# Fitting a nanobody to a TrmB-domain protein

A surface that mixes hydrocarbon with charge poses a chemical problem: a binder must cover the nonpolar side chains without stranding the polar ones away from water. The site considered here, on a TrmB N-terminal domain-containing transcription regulator from Candidatus Thermoplasmatota, is such a surface. All the structures and binding effects described below are computed, not measured.

Target sequence: MFDVRIRDGPRISPGDDLHLRVAKFLYKLGLARDRDLEDPASSAAVAVFEELLSGWRSLEELSSRVPRTTAYRLVERMRETGLVEEGKGEGRKRRYRVRGGDLDLALDFLETNVRVYLRILRMEAARLREGL

Starting nanobody: QVQLQESGGGLVQAGGSLRLSCAASGTIPILSLTGWYRQAPGKEREFVAAIANDGSTIYADSVKGRFTISRDNAKNTVYLQMNSLKPEDTAVYYCAVTVFLSGPGGEYDYWGQGTQVTVSS

Predicted complex (target, then binder):
């Protein structure tokens, strides 16, 4: 199911380290919390997303960084935004990564889904007005 | 239900062109994204291009400027025009449709059976 939050948050600055850059990015999508901005190096969301930016990962591999139930919940939430994909890879183990291994491509997909959905909302609004 | 049939594959010399077609039968949902994927022997399936119902397009970096995806709504068909083909483009090309974007590979609602493209050096 496609489900994404969009919210305002602090912009990435040239002096930000990688963990803080990832935390700020995820924050704008409702995938990170205020405490992740305060301590991005300890953030489970940051750790999981950095792994998925680097390549295909199984839940077992992610579980070496964060508790398995946390990894599962975070991966499922990230998949709902469309930024993270599930694949089989080699063998039959489920693996996850940032879509296409390319964040710019993943954002192209996200933008397309949002734009199409907003068009549908306009059509639904017309139907709603007809019922009023 | 959507059924997808690819066509237009074949053997072509490097630098040549091919046009793939993906004919859909049935109703494609408004949120649908129709995409092309490819898989070479011994490699993972990879994204090539996609087109949304509003006509917007998405391309993998490896094909930008050489491939063009398009749609003919009257024929319910999506095309992939492949120009300046390279031996590295050799693969089975698959058409796929999804209602909600959840990812290339394994998460699409409908897949075609594939069409072979072979680019000789």
């Amino acid at each position: 199911m496609f489900d994404v939050r969009i919210r305002d948050g602090p912009r990435i600055s040239p002096g930000d380290d990688l963990h803080l850059r990832v935390a700020k990015f995820l924050y704008k999508l409702g995938l990170a919390r205020d405490r992740d901005l305060e301590d991005p190096a300890s953030s489970a969301a940051v750790a999981v997303f950095e792994e998925l930016l680097s390549g295909w990962r199984s839940l077992e591999e992610l579980s070496s960084r964060v508790p398995r139930t946390t990894a599962y919940r975070l991966v499922e939430r990230m998949r709902e935004t469309g930024l993270v994909e599930e694949g089989k890879g080699e063998g039959r183990k489920r693996r996850y990564r940032v879509r296409g291994g390319d964040l710019d491509l993943a954002l192209d997909f996200l933008e397309t889904n949002v734009r199409v959905y907003l068009r549908i909302l306009r059509m639904e609004a017309a139907r709603l007005r007809e019922g009023l | 239900q959507v059924q997808l049939q690819e066509s237009g594959g074949g053997l072509v010399q490097a630098g040549g062109s091919l046009r793939l077609s993906c004919a859909a039968s049935g109703t494609i949902p408004i949120l649908s994204l129709t995409g092309w994927y490819r898989q070479a022997p011994g490699k993972e399936r990879e994204f090539v291009a996609a087109i949304a119902n509003d006509g917007s397009t998405i391309y993998a970096d490896s094909v930008k400027g050489r491939f063009t995806i398009s749609r003919d709504n009257a024929k319910n068909t999506v095309y992939l025009q492949m120009n300046s083909l390279k031996p590295e483009d050799t693969a089975v090309y698959y058409c796929a449709v999804t209602v909600f974007l959840s990812g290339p590979g394994g998460e699409y609602d409908y897949w075609g059976q594939g069409t072979q493209v072979t680019v000789s050096s």

Numbering runs sequentially along each chain rather than following an antibody scheme. Every edit is to the nanobody, and each mutant is made from and compared with the best design so far, called the reference.

Initially, the nanobody's CDR1 residues Ile30, Leu31 and Leu33 lie along a helical face of the target, from Phe109 to Met123. CDR2 meets the target's Asp108, Phe109, Arg115 and Arg119, while CDR3 reaches its Phe2, Arg79, Glu86 and Asn113.

## The CDR3 edge and the helical face

Ser102Gly, in CDR3, is predicted to leave binding essentially unchanged. The serine has no steady partner, and glycine only grazes the target's Met1. The pose shifts, bringing the nanobody's Tyr108 against the target's Arg79, but the starting design remains the reference.

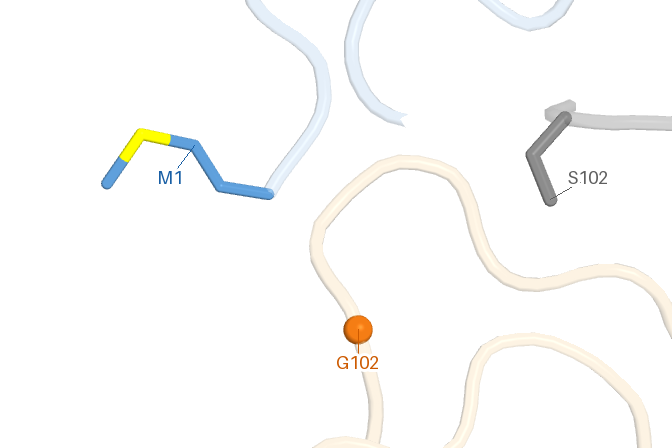
Ser102Gly near the target's Met1, with the old side chain in gray, the new in orange and target residues in blue. In every panel, a dashed line is a polar contact in that particular model; the text follows the consensus of the predictions, so the two can differ.

Asn53Glu + Ile58Gln + Glu107Arg is predicted to diminish binding greatly. No reliable pose emerges, so explanations rest on the old contacts. In CDR2, Asn53 brushes the target's Arg119 and Ile58 lies against its Asp108 and Phe109. CDR3's Glu107 forms a salt bridge with the target's Arg79. Making position 58 polar or reversing that charge could each be costly.

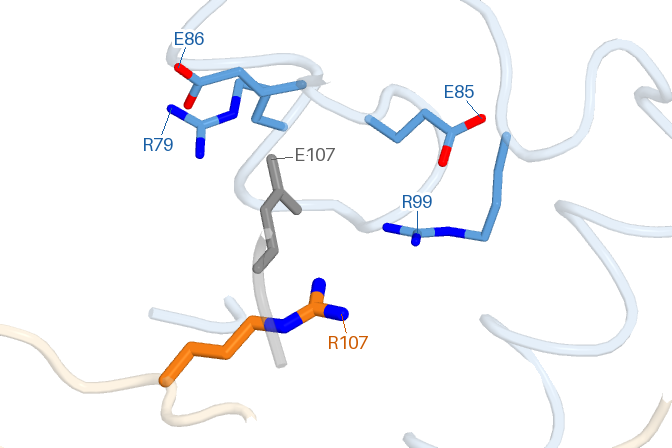
Glu107Arg, overlaid on the earlier pose, with the target's Arg79, Glu85, Glu86 and Arg99.

With Leu33Tyr in CDR1, the prediction is a large boost to binding. Leucine touches only the target's Phe109. Tyrosine keeps that contact, extends over Thr112 and Asn113, and hydrogen-bonds to Asn113 and the Phe109 backbone. A broad ring with a polar tip appears well suited to this partly polar patch. The nanobody's Glu107 loses its salt bridge, along with its unfavorable proximity to the target's Glu86. This mutant becomes the reference.

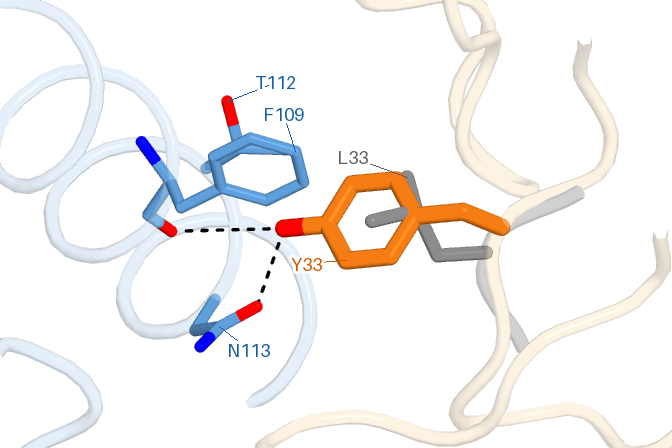
Leu33Tyr beside the target's Phe109, Thr112 and Asn113.

Tyr33Leu + Leu101Trp + Gly105Val is predicted to diminish binding sharply. Position 33 falls back to touching the target's Phe109 alone. In CDR3, Leu101's contact with the target's Phe2 disappears, and neither tryptophan nor valine finds a steady partner. Undoing the tyrosine probably explains much of the loss, though the other edits may contribute.

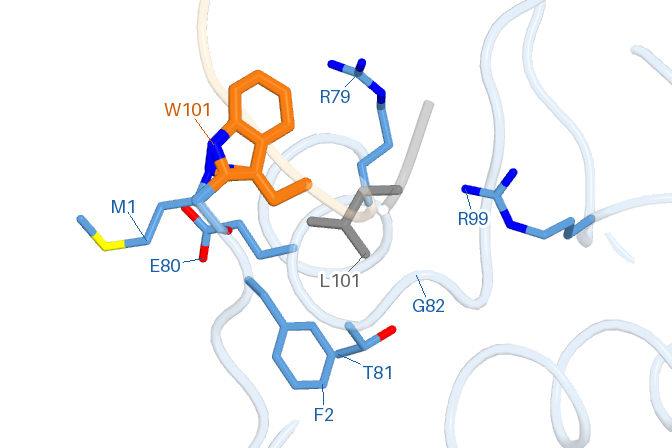
Leu101Trp with the target's Met1, Phe2, Arg79 and Glu80.

## CDR1 and its neighboring loops

For Leu31Ile + Ser56His + Gly103Tyr, binding is predicted to diminish substantially. In CDR1, isoleucine keeps the target's Ile120 but trades Tyr117 for Val116. In CDR2, histidine preserves serine's hydrogen bond to the target's Arg115 and adds one to Thr112. Position 103 in CDR3 stays unengaged. These contacts do not readily explain so large a loss.

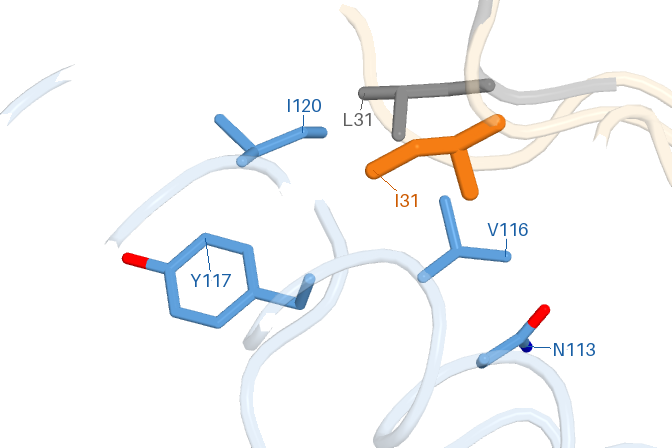
Leu31Ile among the target's Val116, Tyr117 and Ile120.

Ile30Thr, a single CDR1 edit, is predicted to diminish binding severely. Isoleucine rests on the target's Ile120, whereas the mutant cannot be placed with confidence. Threonine is also branched but is shorter and carries a hydroxyl, which suggests that this spot needs hydrocarbon bulk.

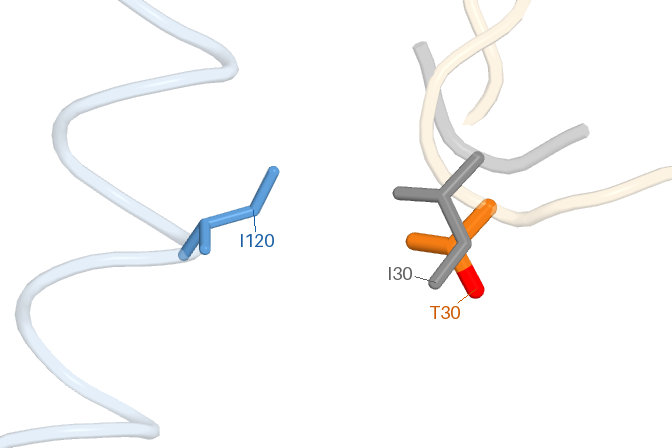
Ile30Thr, overlaid on the earlier pose, beside the target's Ile120.

The CDR3 edit Gly105Arg is predicted to diminish binding. Glycine lies at the fringe of the target's Lys88, and arginine merely skims its Arg79. Such faint contacts offer no firm explanation, and the reference is retained.

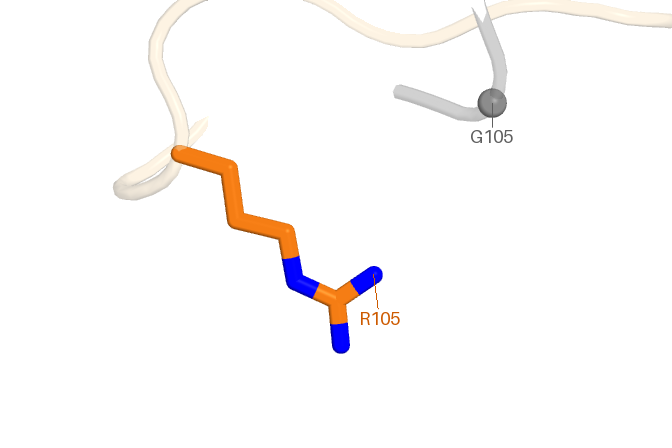
Gly105Arg, with no target residue close enough to be drawn.

A steep fall in binding is predicted for Tyr33Ile. Isoleucine can supply neither of tyrosine's hydrogen bonds to the target's Phe109 backbone and Asn113, and no dependable pose is found. Hydrophobicity alone seems insufficient here, as leucine already implied.

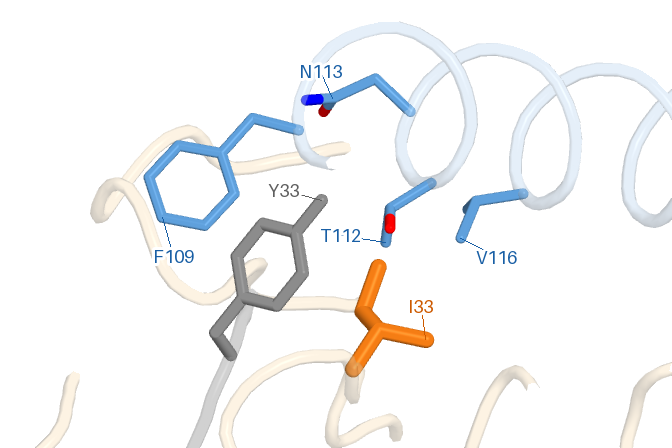
Tyr33Ile with the target's Phe109, Thr112, Asn113 and Val116.

## CDR2 and the CDR3 flank

Asn53Tyr + Val99Pro + Gly105Arg is predicted to boost binding. Previously unengaged, position 53 now lies against the target's Val116. Pro99 in CDR3 lightly touches the target's Arg99, which gains a hydrogen bond from the backbone of the nanobody's Phe100. Arg105 rests against the target's Arg94 despite their like charges. Proline may steady the loop, but no edit can be credited individually, and Gly105Arg alone was unfavorable. All three pass into the new reference.

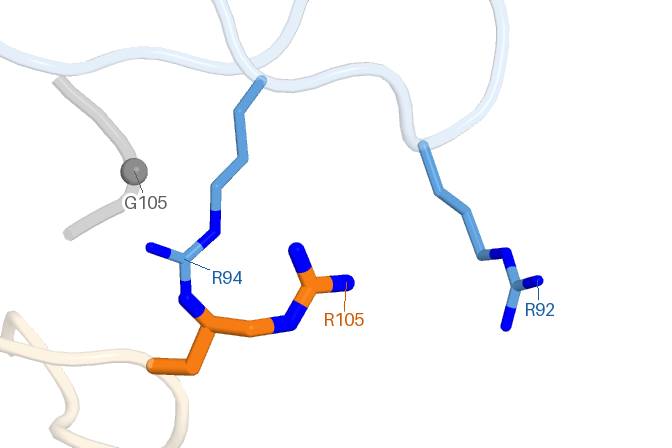
Gly105Arg near the target's Arg92 and Arg94.

Arg105Pro makes no appreciable difference to predicted binding. Proline gives up most of the contact with the target's Arg94, but also removes the like-charge pairing, so the effects may cancel. The nanobody's Tyr53 leaves the target's Val116 as well, suggesting that neither contact is essential. The reference keeps Arg105.

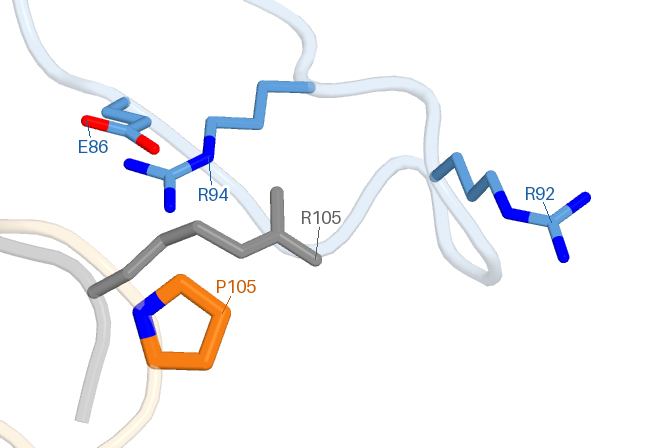
Arg105Pro with the target's Glu86, Arg92 and Arg94.

Binding is predicted to diminish with Asp54Tyr in CDR2. Aspartate touches the target's Val116, and tyrosine adds Arg119. However, the nanobody's Tyr53 loses Val116 and its Ser56 loses the hydrogen bond to Arg115. The extra contact apparently comes at the expense of the loop's fit.

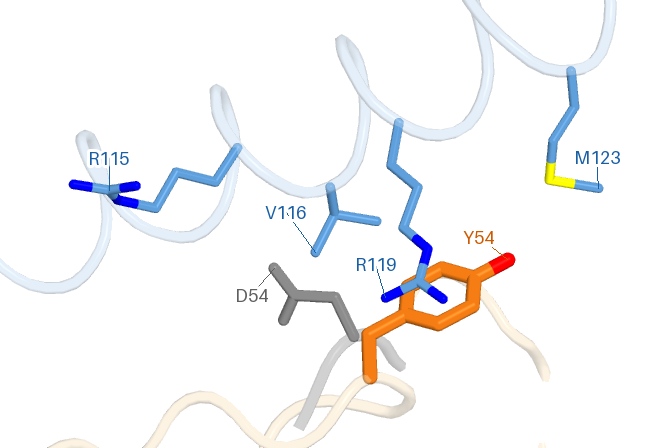
Asp54Tyr among the target's Arg115, Val116, Arg119 and Met123.

Ile58Val + Pro99Arg + Leu101Tyr is predicted to diminish binding heavily. The nanobody adopts a different pose, in which the shorter valine has none of isoleucine's contacts with the target's Asp108, Phe109 and Thr112. The new arginine pairs with the target's Glu76 but approaches its Arg79. Position 101 leaves the target's Met1, Phe2 and Glu80 for Asn113 and Val116. The new salt bridge evidently does not compensate for the rearrangement.

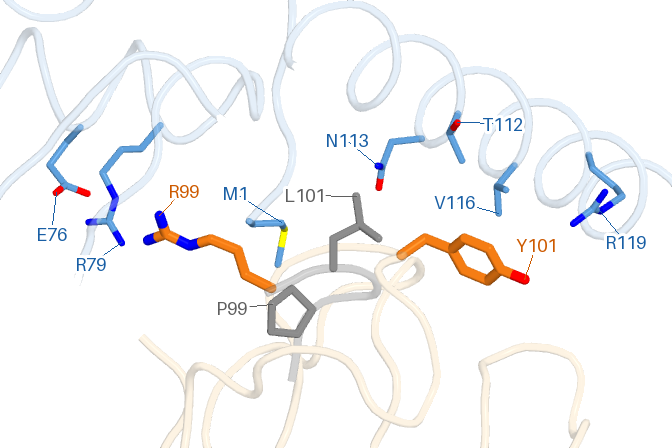
Leu101Tyr and Pro99Arg with the target's Glu76, Arg79, Asn113 and Val116.

## Contacts along the helix

Tyr33Phe + Phe100Gln + Leu101Pro brings a large predicted drop in binding. Phenylalanine at 33 still covers the target's Phe109 and Thr112 but lacks the hydroxyl and both hydrogen bonds. Position 100 abandons the target's Asn113, Val116, Tyr117 and Arg99 for Phe2. Pro101 gains backbone hydrogen bonding with the target's Met1 and Phe2, and the nanobody's Asp54 forms a salt bridge with Arg115. The losses along the helix plausibly outweigh these gains, though their shares cannot be separated.

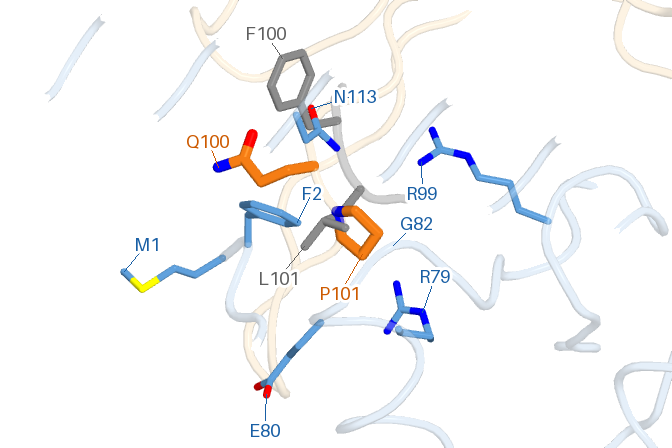
Leu101Pro and Phe100Gln with the target's Met1, Phe2, Arg79, Glu80 and Asn113.

The edit Asp54Ala is predicted to diminish binding. Alanine touches the target's Arg119 instead of Val116, while the nanobody's Ile30 loses Ile120 and its Ser56 again loses Arg115. Since a larger and a smaller neutral residue both break that hydrogen bond, aspartate may help position CDR2 beside the target's arginines, even without a steady salt bridge in the reference.

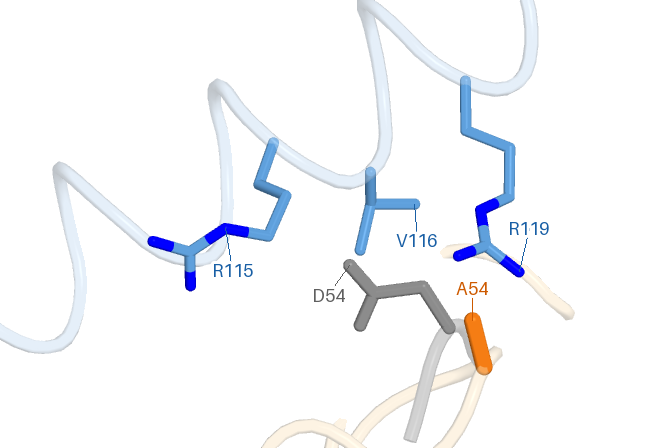
Asp54Ala beside the target's Arg115, Val116 and Arg119.

Tyr33Pro + Tyr53Phe + Arg105Gly is predicted to diminish binding drastically. The modelled pose is too uncertain to yield contacts. The edits alter residues that meet the target's Phe109, Val116 and Arg94, respectively. Proline at 33 is the likeliest cause, because it removes the ring and hydroxyl and constrains the backbone, but it is not tested alone.

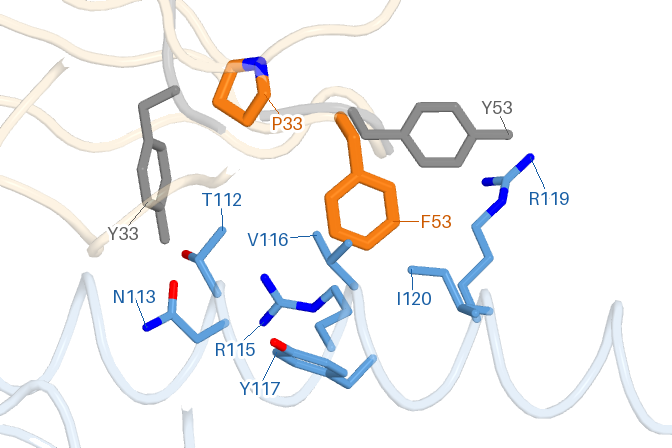
Tyr33Pro and Tyr53Phe, overlaid on the earlier pose, with the target's Thr112, Asn113 and Val116.

Under Leu31Tyr + Tyr33Glu + Ser102Trp, binding is predicted to diminish greatly. Tyr31 retains leucine's partners, the target's Tyr117 and Ile120, but Glu33 keeps only its contact with Phe109. In this reference, Ser102 hydrogen-bonds through its own backbone to the target's Arg79, and also to the backbone of Glu86. Tryptophan forfeits both and only brushes Met1 and Phe2. The bond from the nanobody's Phe100 to the target's Arg99 also goes, so lost hydrogen bonding in two loops is a plausible cause.

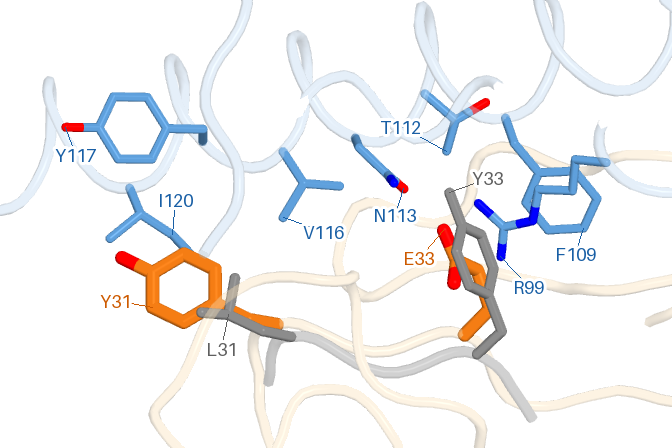
Tyr33Glu and Leu31Tyr with the target's Phe109, Asn113, Tyr117 and Ile120.

## The interface as a whole

The best design carries Leu33Tyr + Asn53Tyr + Val99Pro + Gly105Arg. It has a confidently modelled interface and is predicted to bind far better than the starting nanobody.

Its sequence is: QVQLQESGGGLVQAGGSLRLSCAASGTIPILSYTGWYRQAPGKEREFVAAIAYDGSTIYADSVKGRFTISRDNAKNTVYLQMNSLKPEDTAVYYCAVTPFLSGPRGEYDYWGQGTQVTVSS

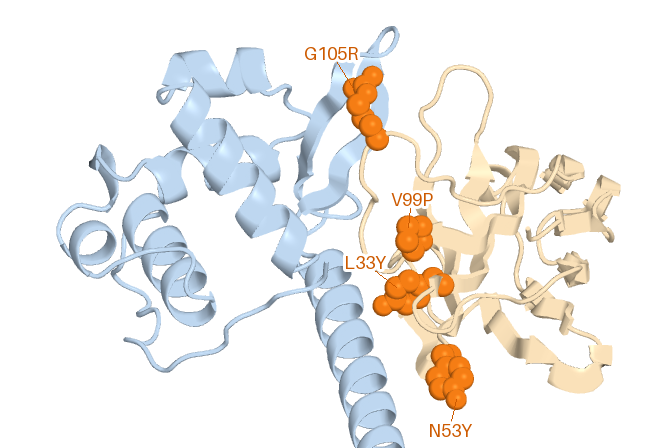
The final complex, with the target in pale blue, the nanobody in pale orange and side chains that differ from the start as orange spheres.

The predictions favor a binder that covers the target's helical face while satisfying its polar groups. The clearest preferences are for tyrosine at nanobody position 33, joining packing to hydrogen bonding at the target's Phe109 and Asn113, and for hydrophobic isoleucine at 30 against its Ile120. Aspartate at 54 is preferred too, apparently supporting Ser56's bond to the target's Arg115.

The nanobody's Leu31, Ile58, Phe100 and Leu101 supply further nonpolar contact, although they are changed only in combinations, so their individual importance is uncertain. Framework Phe47, against the target's Leu105 and Phe109, is untested. Tyr53, Pro99 and Arg105 are favored as a set, with proline tolerated at 105.

The predictions argue against aliphatic replacements for Tyr33, a smaller polar residue at 30, and tyrosine or alanine at 54. They also caution against gaining a salt bridge or hydrogen bond at the edge of the site while giving up the fit along the helix.